The target is an anti-sigma factor from Pseudomonadota.

Target sequence: MSKNAIALEVSQDEALVLFEWLAELDSNNSGPADGSAEQKVLWKLEGQLERLLVEPLESDYQQLVEEARRNVLATS

Starting nanobody (VHH), numbered sequentially along the chain: QVQLQESGGGLVQAGGSLRLSCAASGHTRSIKIVGWFRQAPGKEREFVGAIRLRSGITSYADSVKDRFTISRDNAKNTVYLEMNNLKPEDTAVYYCAAIKSRYVNTTLSSSYDYWGQGTQVTVSS

Predicted structure:
Amino acid sequence: MSKNAIALEVSQDEALVLFEWLAELDSNNSGPADGSAEQKVLWKLEGQLERLLVEPLESDYQQLVEEARRNVLATS
Amino acid sequence: QVQLQESGGGLVQAGGSLRLSCAASGHTRSIKIVGWFRQAPGKEREFVGAIRLRSGITSYADSVKDRFTISRDNAKNTVYLEMNNLKPEDTAVYYCAAIKSRYVNTTLSSSYDYWGQGTQVTVSS
Repeated sequence: MSKNAIALEVSQDEALVLFEWLAELDSNNSGPADGSAEQKVLWKLEGQLERLLVEPLESDYQQLVEEARRNVLATS
Repeated sequence: QVQLQESGGGLVQAGGSLRLSCAASGHTRSIKIVGWFRQAPGKEREFVGAIRLRSGITSYADSVKDRFTISRDNAKNTVYLEMNNLKPEDTAVYYCAAIKSRYVNTTLSSSYDYWGQGTQVTVSS
């Protein structure tokens, strides 16, 4: 039972970029189809990120997202 | 385009309980947050509480904390407000509202994109 989970590792910046993108998929109507397994998985991931990240609660959230995007693009 | 419909309002004695429902229809996938507001006669609309739909995180106004509980049923696209230990000052029209696309201050009514028509809750002493 405990071996049914897979852990993935991303940086703080990567997590923030991913979180913002997942939220945008539904707004832009570009996410998986309603009722699909993919939608269920992505919404689960979005909820987990929402619980772990503090930046979405901050007044400068959009600035923090833009900084995270720049940092992700700068890494190799 | 999202439509919200409240139900479950009515008359209840002080100390009693009532559960309100907020049913969503239309493009519901875009909704990230559902909030509850109330407005008593002659008063400004006030924040009651909110739920973040993907995580289930809830927040409440101090005046209702520990008495009200917000929950969700994703399969039915419905959010509930369970009100316990009701007091006459809880008498108001209760509205549900939704935020579709971004994280903003959930306590501000101006942050909400869609609103229900309201349901009356009356608490007699």

All structures and changes in binding described here were computed, and none was measured.

## Variant 1: positions 54 and 103

The binder with p.Arg54His/p.Tyr103Phe was predicted to bind far more weakly than the starting design. Arg54, in CDR2, had formed salt bridges with target Asp26 and Glu46 and lain against Trp43, while Tyr103, in CDR3, had touched target Phe19. The variant could not be placed reliably on the target. Histidine is shorter than arginine and mostly uncharged, so it probably could not serve both carboxylates.

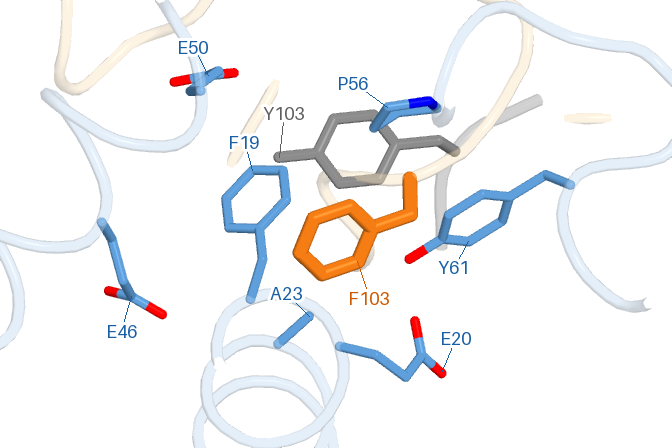
The p.Tyr103Phe site near target Phe19, Glu20 and Tyr61, with the old side chain gray, the new one orange and target residues blue. Only one of the repeated predictions is pictured each time, with dashes for its possible hydrogen bonds; the discussion ignores those that don't recur across predictions.

## Variant 2: positions 52 and 101

For p.Arg52His/p.Ser101His, the computed outcome was strongly negative for binding relative to the starting design. Arg52 in CDR2 had rested against target Glu50, whereas Ser101 in CDR3 had no stable contact. No dependable binding mode emerged. Losing a long, positive side chain beside a glutamate was a plausible cause, although a bulkier residue at 101 might also have disturbed CDR3.

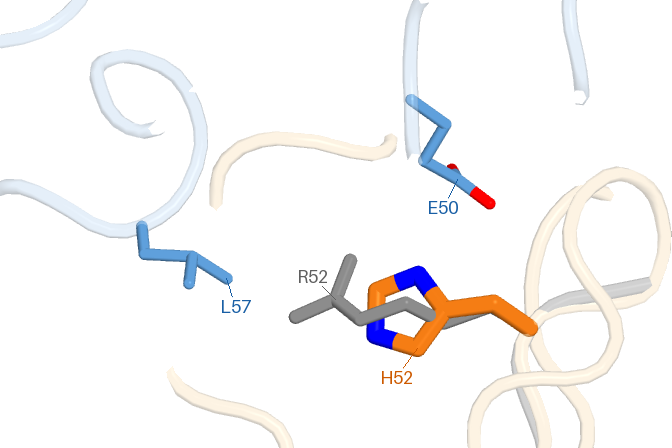
The p.Arg52His site beside target Glu50 and Leu57, with the variant overlaid on the earlier pose.

## Variant 3: positions 32, 54 and 57

The predicted effect of p.Lys32Tyr/p.Arg54Ile/p.Ile57His on binding, judged against the starting design, was a large reduction. Lys32 in CDR1 had touched target Ala23 and, like Arg54, paired with Asp26 and Glu46. Ile57 in CDR2 had leaned on target Arg51. The variant's placement was uncertain, but neither tyrosine nor isoleucine carries a positive charge, so this acidic patch presumably lost both of its partners.

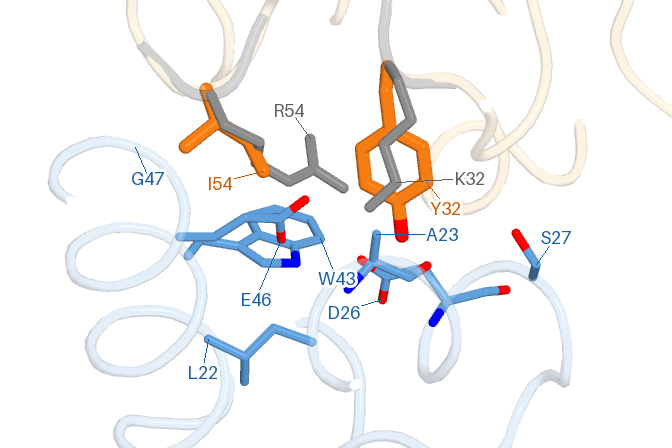
The p.Lys32Tyr/p.Arg54Ile sites near target Asp26, Trp43 and Glu46, with the variant overlaid on the earlier pose.

## Variant 4: positions 55, 101 and 103

In the modelled complex, p.Ser55Thr/p.Ser101Thr/p.Tyr103Leu was a strongly affinity-reducing change. Ser55 in CDR2 had fitted against target Gly47 and Glu50, with a hydrogen bond to Glu50 and backbone hydrogen bonds involving Glu50 and Arg51. No convincing complex was obtained. Threonine keeps the hydroxyl, but its extra methyl may have crowded this close approach to the helix. Leucine also removed the binder's aromatic ring beside target Phe19, so the cause remained unresolved.

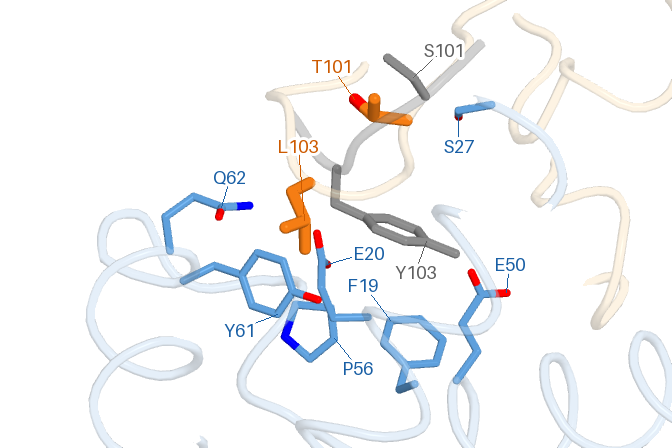
The p.Ser101Thr/p.Tyr103Leu sites near target Phe19, Glu20 and Tyr61, with the variant overlaid on the earlier pose.

## Variant 5: positions 29 and 32

The binder with p.Arg29Asn/p.Lys32Val was predicted to underperform the starting design. In CDR1, Arg29 had contacted target Asp26 and Trp43, hydrogen-bonded to target Asn29 and formed a salt bridge with Asp34. The variant had no well-defined position on the target. Both replacements were shorter and neutral, and valine's inability to take over the Lys32 salt bridges to target Asp26 and Glu46 offered one likely explanation.

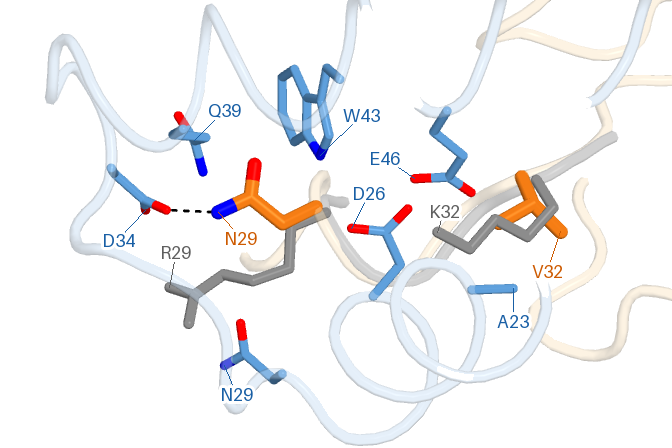
The p.Arg29Asn/p.Lys32Val sites near target Asp26, Asp34, Trp43 and Glu46.

## Variant 6: positions 31 and 99

Compared with the starting design, p.Ile31Leu/p.Ile99Leu gave a computed outcome that was positive for binding. Neither position 31 in CDR1 nor position 99 in CDR3 held a lasting target contact, before or after. Elsewhere, binder Arg102 gained packing against target Glu50, and Tyr103 gained a hydrogen bond to target Tyr61. Moving the side-chain branch away from the backbone may have let the loops settle differently. Both leucines were carried forward.

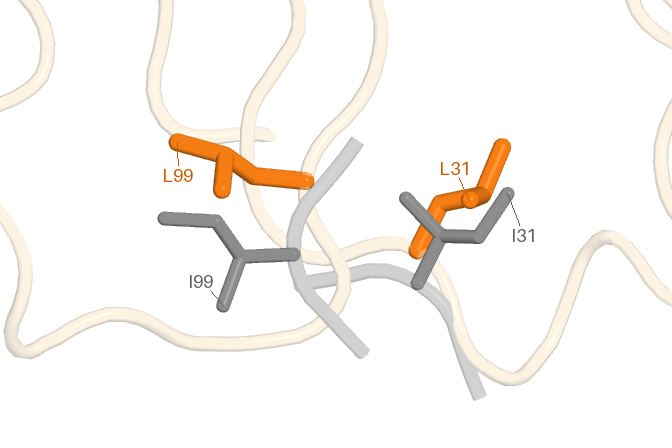
The p.Ile31Leu/p.Ile99Leu sites, with no target residue close enough to be drawn.

## Variant 7: positions 102, 103 and 104

The predicted effect of p.Arg102Tyr/p.Tyr103Phe/p.Val104Gly on binding, judged against the best design so far, was an improvement. In CDR3, Arg102 had lain against target Phe19 and formed salt bridges with Glu46 and Glu50. Tyr102 still touched all three, added Ala23 and Tyr61, and hydrogen-bonded to Glu46. An aromatic ring with a polar tip seemed well suited to this partly hydrophobic, partly acidic surface.

Phe103 gave up the hydrogen bond to target Tyr61 and the contact with Leu57, packing instead against Glu20, Tyr61 and Gln62. Position 104 stayed free of stable contacts, though glycine may have helped the loop turn. All three substitutions were kept, with their individual contributions unknown.

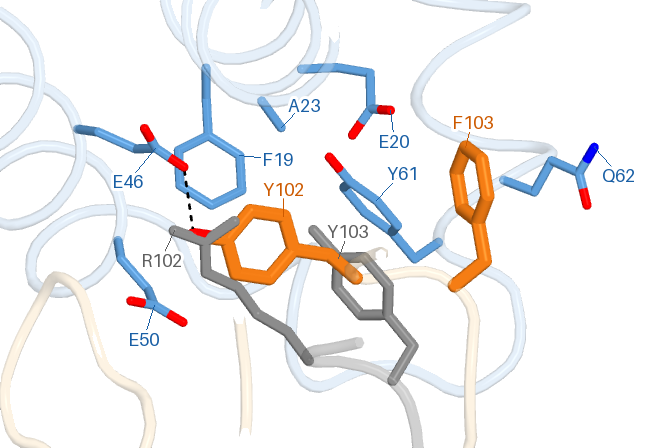
The p.Arg102Tyr/p.Tyr103Phe sites among target Phe19, Ala23, Glu46, Glu50 and Tyr61.

## Variant 8: positions 30 and 52

In the modelled complex, p.Ser30Tyr/p.Arg52Leu sharply reduced affinity relative to the best design so far. Ser30 in CDR1 had only grazed target Asp26, while Arg52 by now formed a salt bridge with target Glu50. The variant found no reliable orientation. Leucine could not replace that charge pair, and a large ring at 30 may also have been hard to accommodate.

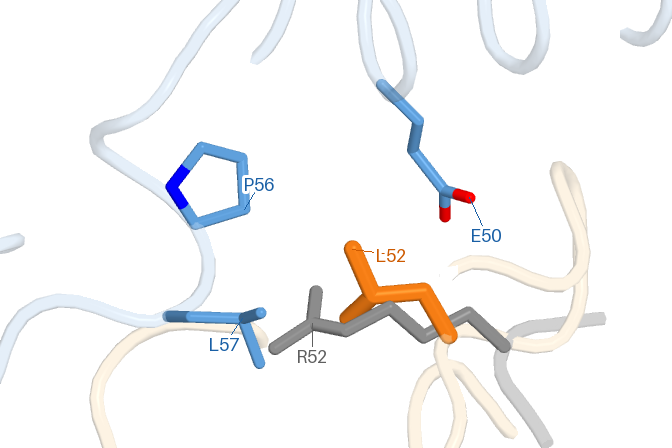
The p.Arg52Leu site beside target Glu50, Pro56 and Leu57.

## Variant 9: positions 29 and 105

The binder with p.Arg29Ala/p.Asn105Ser was predicted to outbind the best design so far. Ala29 kept the contact with target Trp43 but gave up arginine's hydrogen bond to target Asn29 and salt bridge with Asp34. In CDR3, Ser105 brushed target Leu57, where Asn105 had made no stable contact. Binder His27 also lost packing against target Asn29, and Ser55 lost its backbone hydrogen bond to Glu50.

These contacts did not explain the gain, but they suggested that the salt bridge to target Asp34 was dispensable. Both substitutions were carried forward.

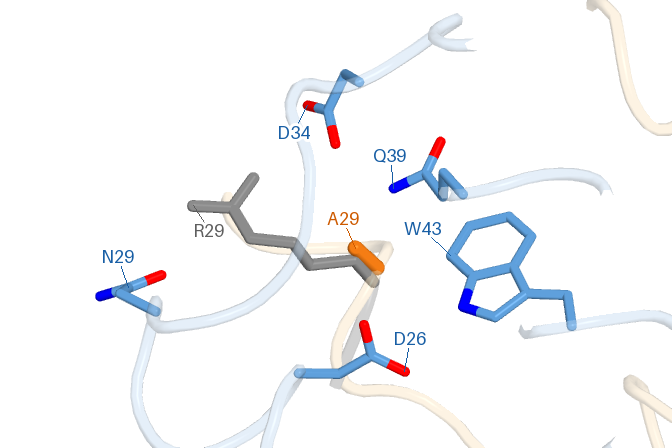
The p.Arg29Ala site near target Asn29, Asp34 and Trp43.

## Variant 10: positions 29 and 55

Against the best design so far, the computed outcome of p.Ala29Val/p.Ser55Gly was strongly negative for binding. Val29 touched target Trp43 as alanine had. Gly55 made backbone hydrogen bonds with target Glu50 and Arg51, but lacked serine's hydroxyl bond to Glu50 and its packing against Gly47 and Glu50. The binder shifted, and Arg52 lost contact with target Leu57. The small serine side chain had probably helped to seat CDR2.

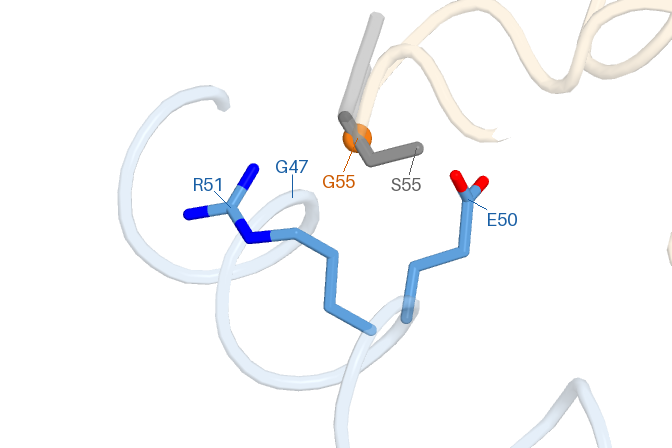
The p.Ser55Gly site beside target Gly47, Glu50 and Arg51.

## Variant 11: positions 29 and 104

The predicted effect of p.Ala29Arg/p.Gly104Val on binding, judged against the best design so far, was a reduction. Arg29 kept touching target Trp43 and restored the salt bridge with Asp34, and Ser55 regained its backbone bond to Glu50. However, Val104 lost glycine's faint contact with target Leu57, Tyr102 came away from Tyr61, and Phe103 left Glu20 and Gln62. Valine may have constrained CDR3, costing more in aromatic packing than the salt bridge returned.

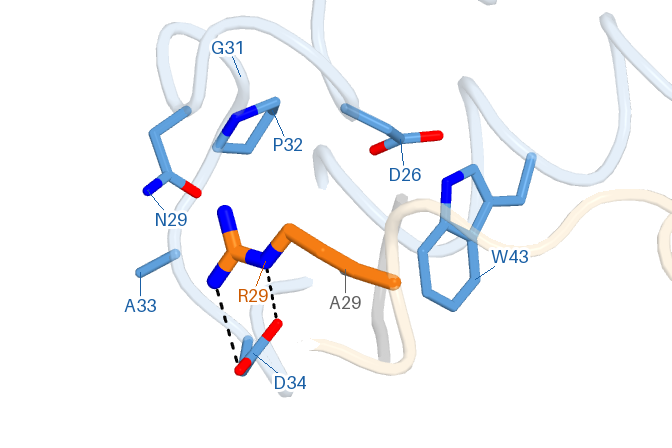
The p.Ala29Arg site near target Asp26, Asp34 and Trp43.

## Variant 12: positions 29, 32 and 33

In the modelled complex, p.Ala29Val/p.Lys32Asn/p.Ile33Ala greatly lowered affinity relative to the best design so far. Lys32 had hydrogen-bonded to the backbone of target Ala23 besides pairing with Asp26 and Glu46. Its CDR1 neighbor Ile33 had only skimmed target Leu57. No trustworthy arrangement was found. Asparagine can donate hydrogen bonds, but it lacks lysine's reach and charge, which this site appeared to need.

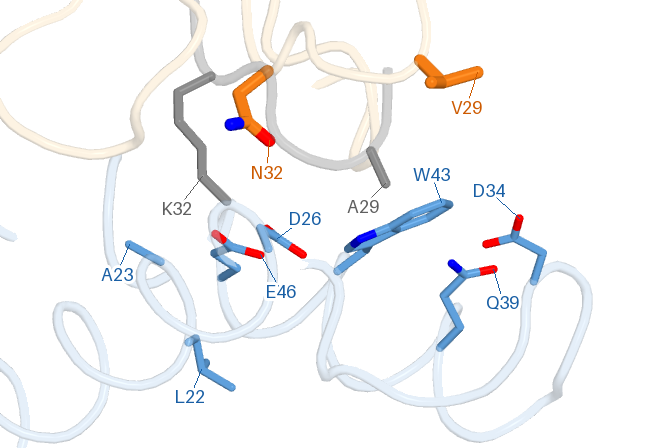
The p.Ala29Val/p.Lys32Asn sites near target Ala23, Asp26, Trp43 and Glu46.

## Variant 13: positions 32 and 52

The binder with p.Lys32Arg/p.Arg52Met was predicted to fall far below the best design so far in binding, and its placement was uncertain. Methionine might have mimicked Arg52's packing against target Glu50 and Leu57, but not its salt bridge to Glu50. Arginine preserved the charge at 32, though its broad tip may have fitted poorly among target Ala23, Asp26 and Glu46. Either substitution could have been responsible.

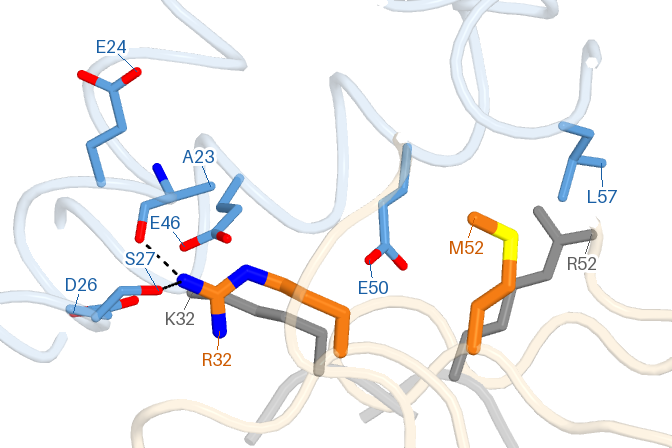
The p.Lys32Arg/p.Arg52Met sites near target Asp26, Glu46, Glu50 and Leu57.

## Variant 14: positions 55, 100 and 102

For p.Ser55Arg/p.Lys100Ile/p.Tyr102Ser, the computed outcome was strongly negative for binding against the best design so far. Tyr102 had packed against target Phe19, Ala23, Glu46, Pro56 and Tyr61, while Lys100 in CDR3 had merely brushed target Ser27. No clear binding mode remained. Serine was presumably too small to fill the tyrosine's place, and arginine at 55 would have brought bulk and like charge next to target Arg51.

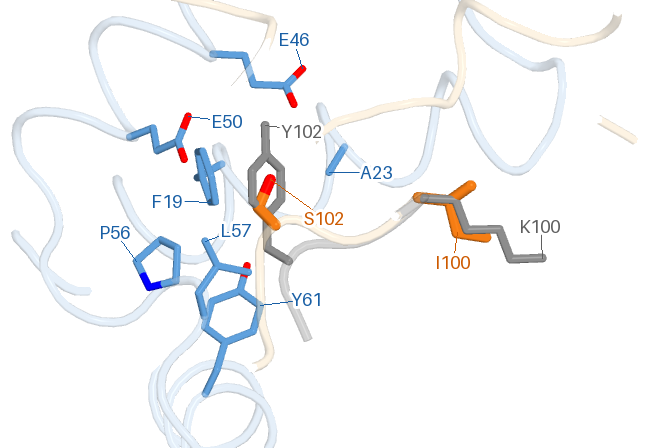
The p.Lys100Ile/p.Tyr102Ser sites near target Phe19, Glu46 and Tyr61, with the variant overlaid on the earlier pose.

## Variant 15: positions 52, 99 and 104

The predicted effect of p.Arg52Gly/p.Leu99Ile/p.Gly104Glu on binding, judged against the best design so far, was a large reduction. Gly52 retained only a marginal contact with target Glu50, losing the salt bridge and the packing against Leu57. Neither Ile99 nor Glu104 engaged the target consistently. Removing the arginine was the most direct explanation, although adding negative charge near an acidic target may have contributed.

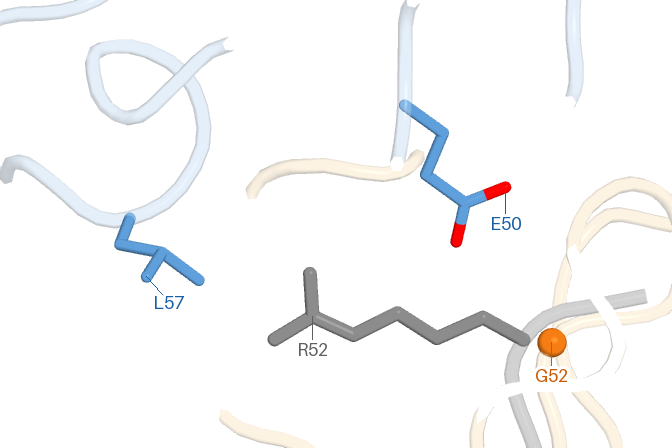
The p.Arg52Gly site beside target Glu50 and Leu57.

## Variant 16: positions 30, 55 and 57

In the modelled complex, p.Ser30Gly/p.Ser55Tyr/p.Ile57Pro was a strongly affinity-reducing change from the best design so far. Ser30 had lightly touched target Asp26 and Ser27, and Ile57 had rested on target Arg51. The variant could not be positioned with confidence. Tyrosine was probably too large for serine's place against target Gly47, and proline may have distorted the CDR2 backbone.

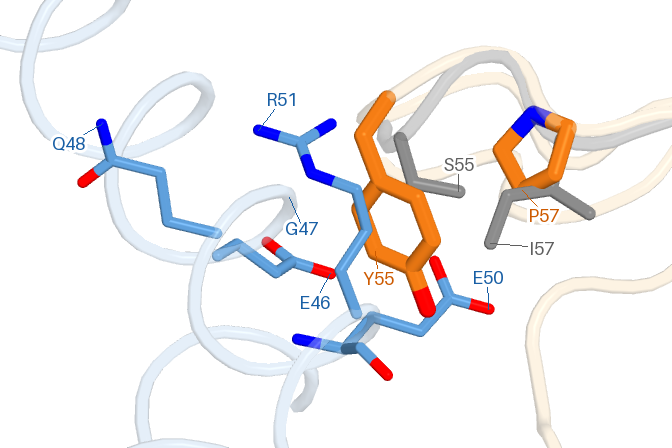
The p.Ser55Tyr/p.Ile57Pro sites near target Gly47, Glu50 and Arg51, with the variant overlaid on the earlier pose.

## Variant 17: positions 57, 101 and 102

The binder with p.Ile57Val/p.Ser101Ile/p.Tyr102Asn was predicted to bind much more weakly than the best design so far. Besides its broad packing, Tyr102 had hydrogen-bonded to target Glu46 and, backbone to backbone, to Leu57, which Ser101 had just grazed. No credible complex resulted. Asparagine probably could not cover the same surface, though shortening Ile57 beside target Arg51 or enlarging Ser101 may also have mattered.

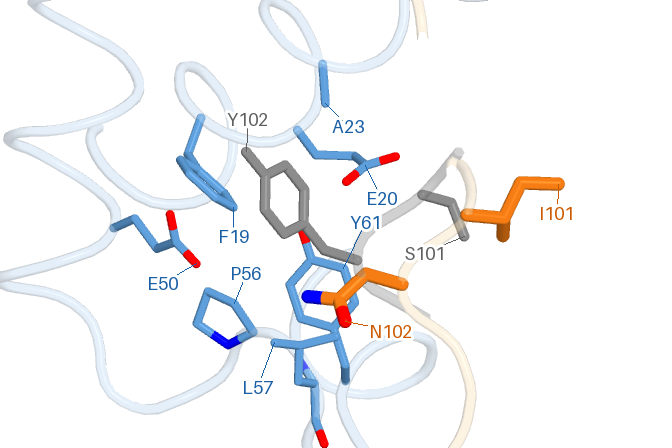
The p.Ser101Ile/p.Tyr102Asn sites near target Phe19, Leu57 and Tyr61, with the variant overlaid on the earlier pose.

## What the predictions favored

The best design overall was variant 9, which carried p.Arg29Ala/p.Ile31Leu/p.Ile99Leu/p.Arg102Tyr/p.Tyr103Phe/p.Val104Gly/p.Asn105Ser. It was predicted to bind far better than the starting design, with moderate confidence in the modelled interface.

Final sequence: QVQLQESGGGLVQAGGSLRLSCAASGHTASLKIVGWFRQAPGKEREFVGAIRLRSGITSYADSVKDRFTISRDNAKNTVYLEMNNLKPEDTAVYYCAALKSYFGSTTLSSSYDYWGQGTQVTVSS

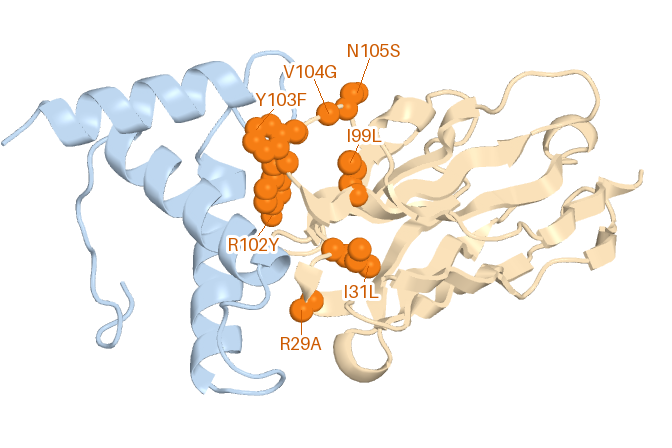
The whole final complex, with the target pale blue, the binder pale orange and side chains that differ from the start as orange spheres.

Because substitutions were always combined, the preferences at single positions remained inferences. The predictions favored long, positive side chains facing the target's acidic helices: binder Lys32 and Arg54 at Asp26 and Glu46, and Arg52 at Glu50. They also favored a small hydroxyl-bearing Ser55 against target Gly47 and Glu50, with hydrophobic Ile57 on Arg51.

In CDR3, the preferred arrangement put Tyr102 across target Phe19, Ala23, Pro56 and Tyr61 with a hydrogen bond to Glu46, and Phe103 against Glu20, Tyr61 and Gln62. Gly104, Ser105 and the leucines at 31 and 99 accompanied predicted gains with little or no direct contact. At the edge, alanine sufficed at binder position 29 beside target Trp43, and His27 hydrogen-bonded to target Asp26 and Asn29.

The predictions argued against removing the charge at binder positions 32, 52 or 54, enlarging or removing the side chain at 55, putting a small polar residue at 102, or pursuing the salt bridge to target Asp34 at the expense of the CDR3 aromatic packing.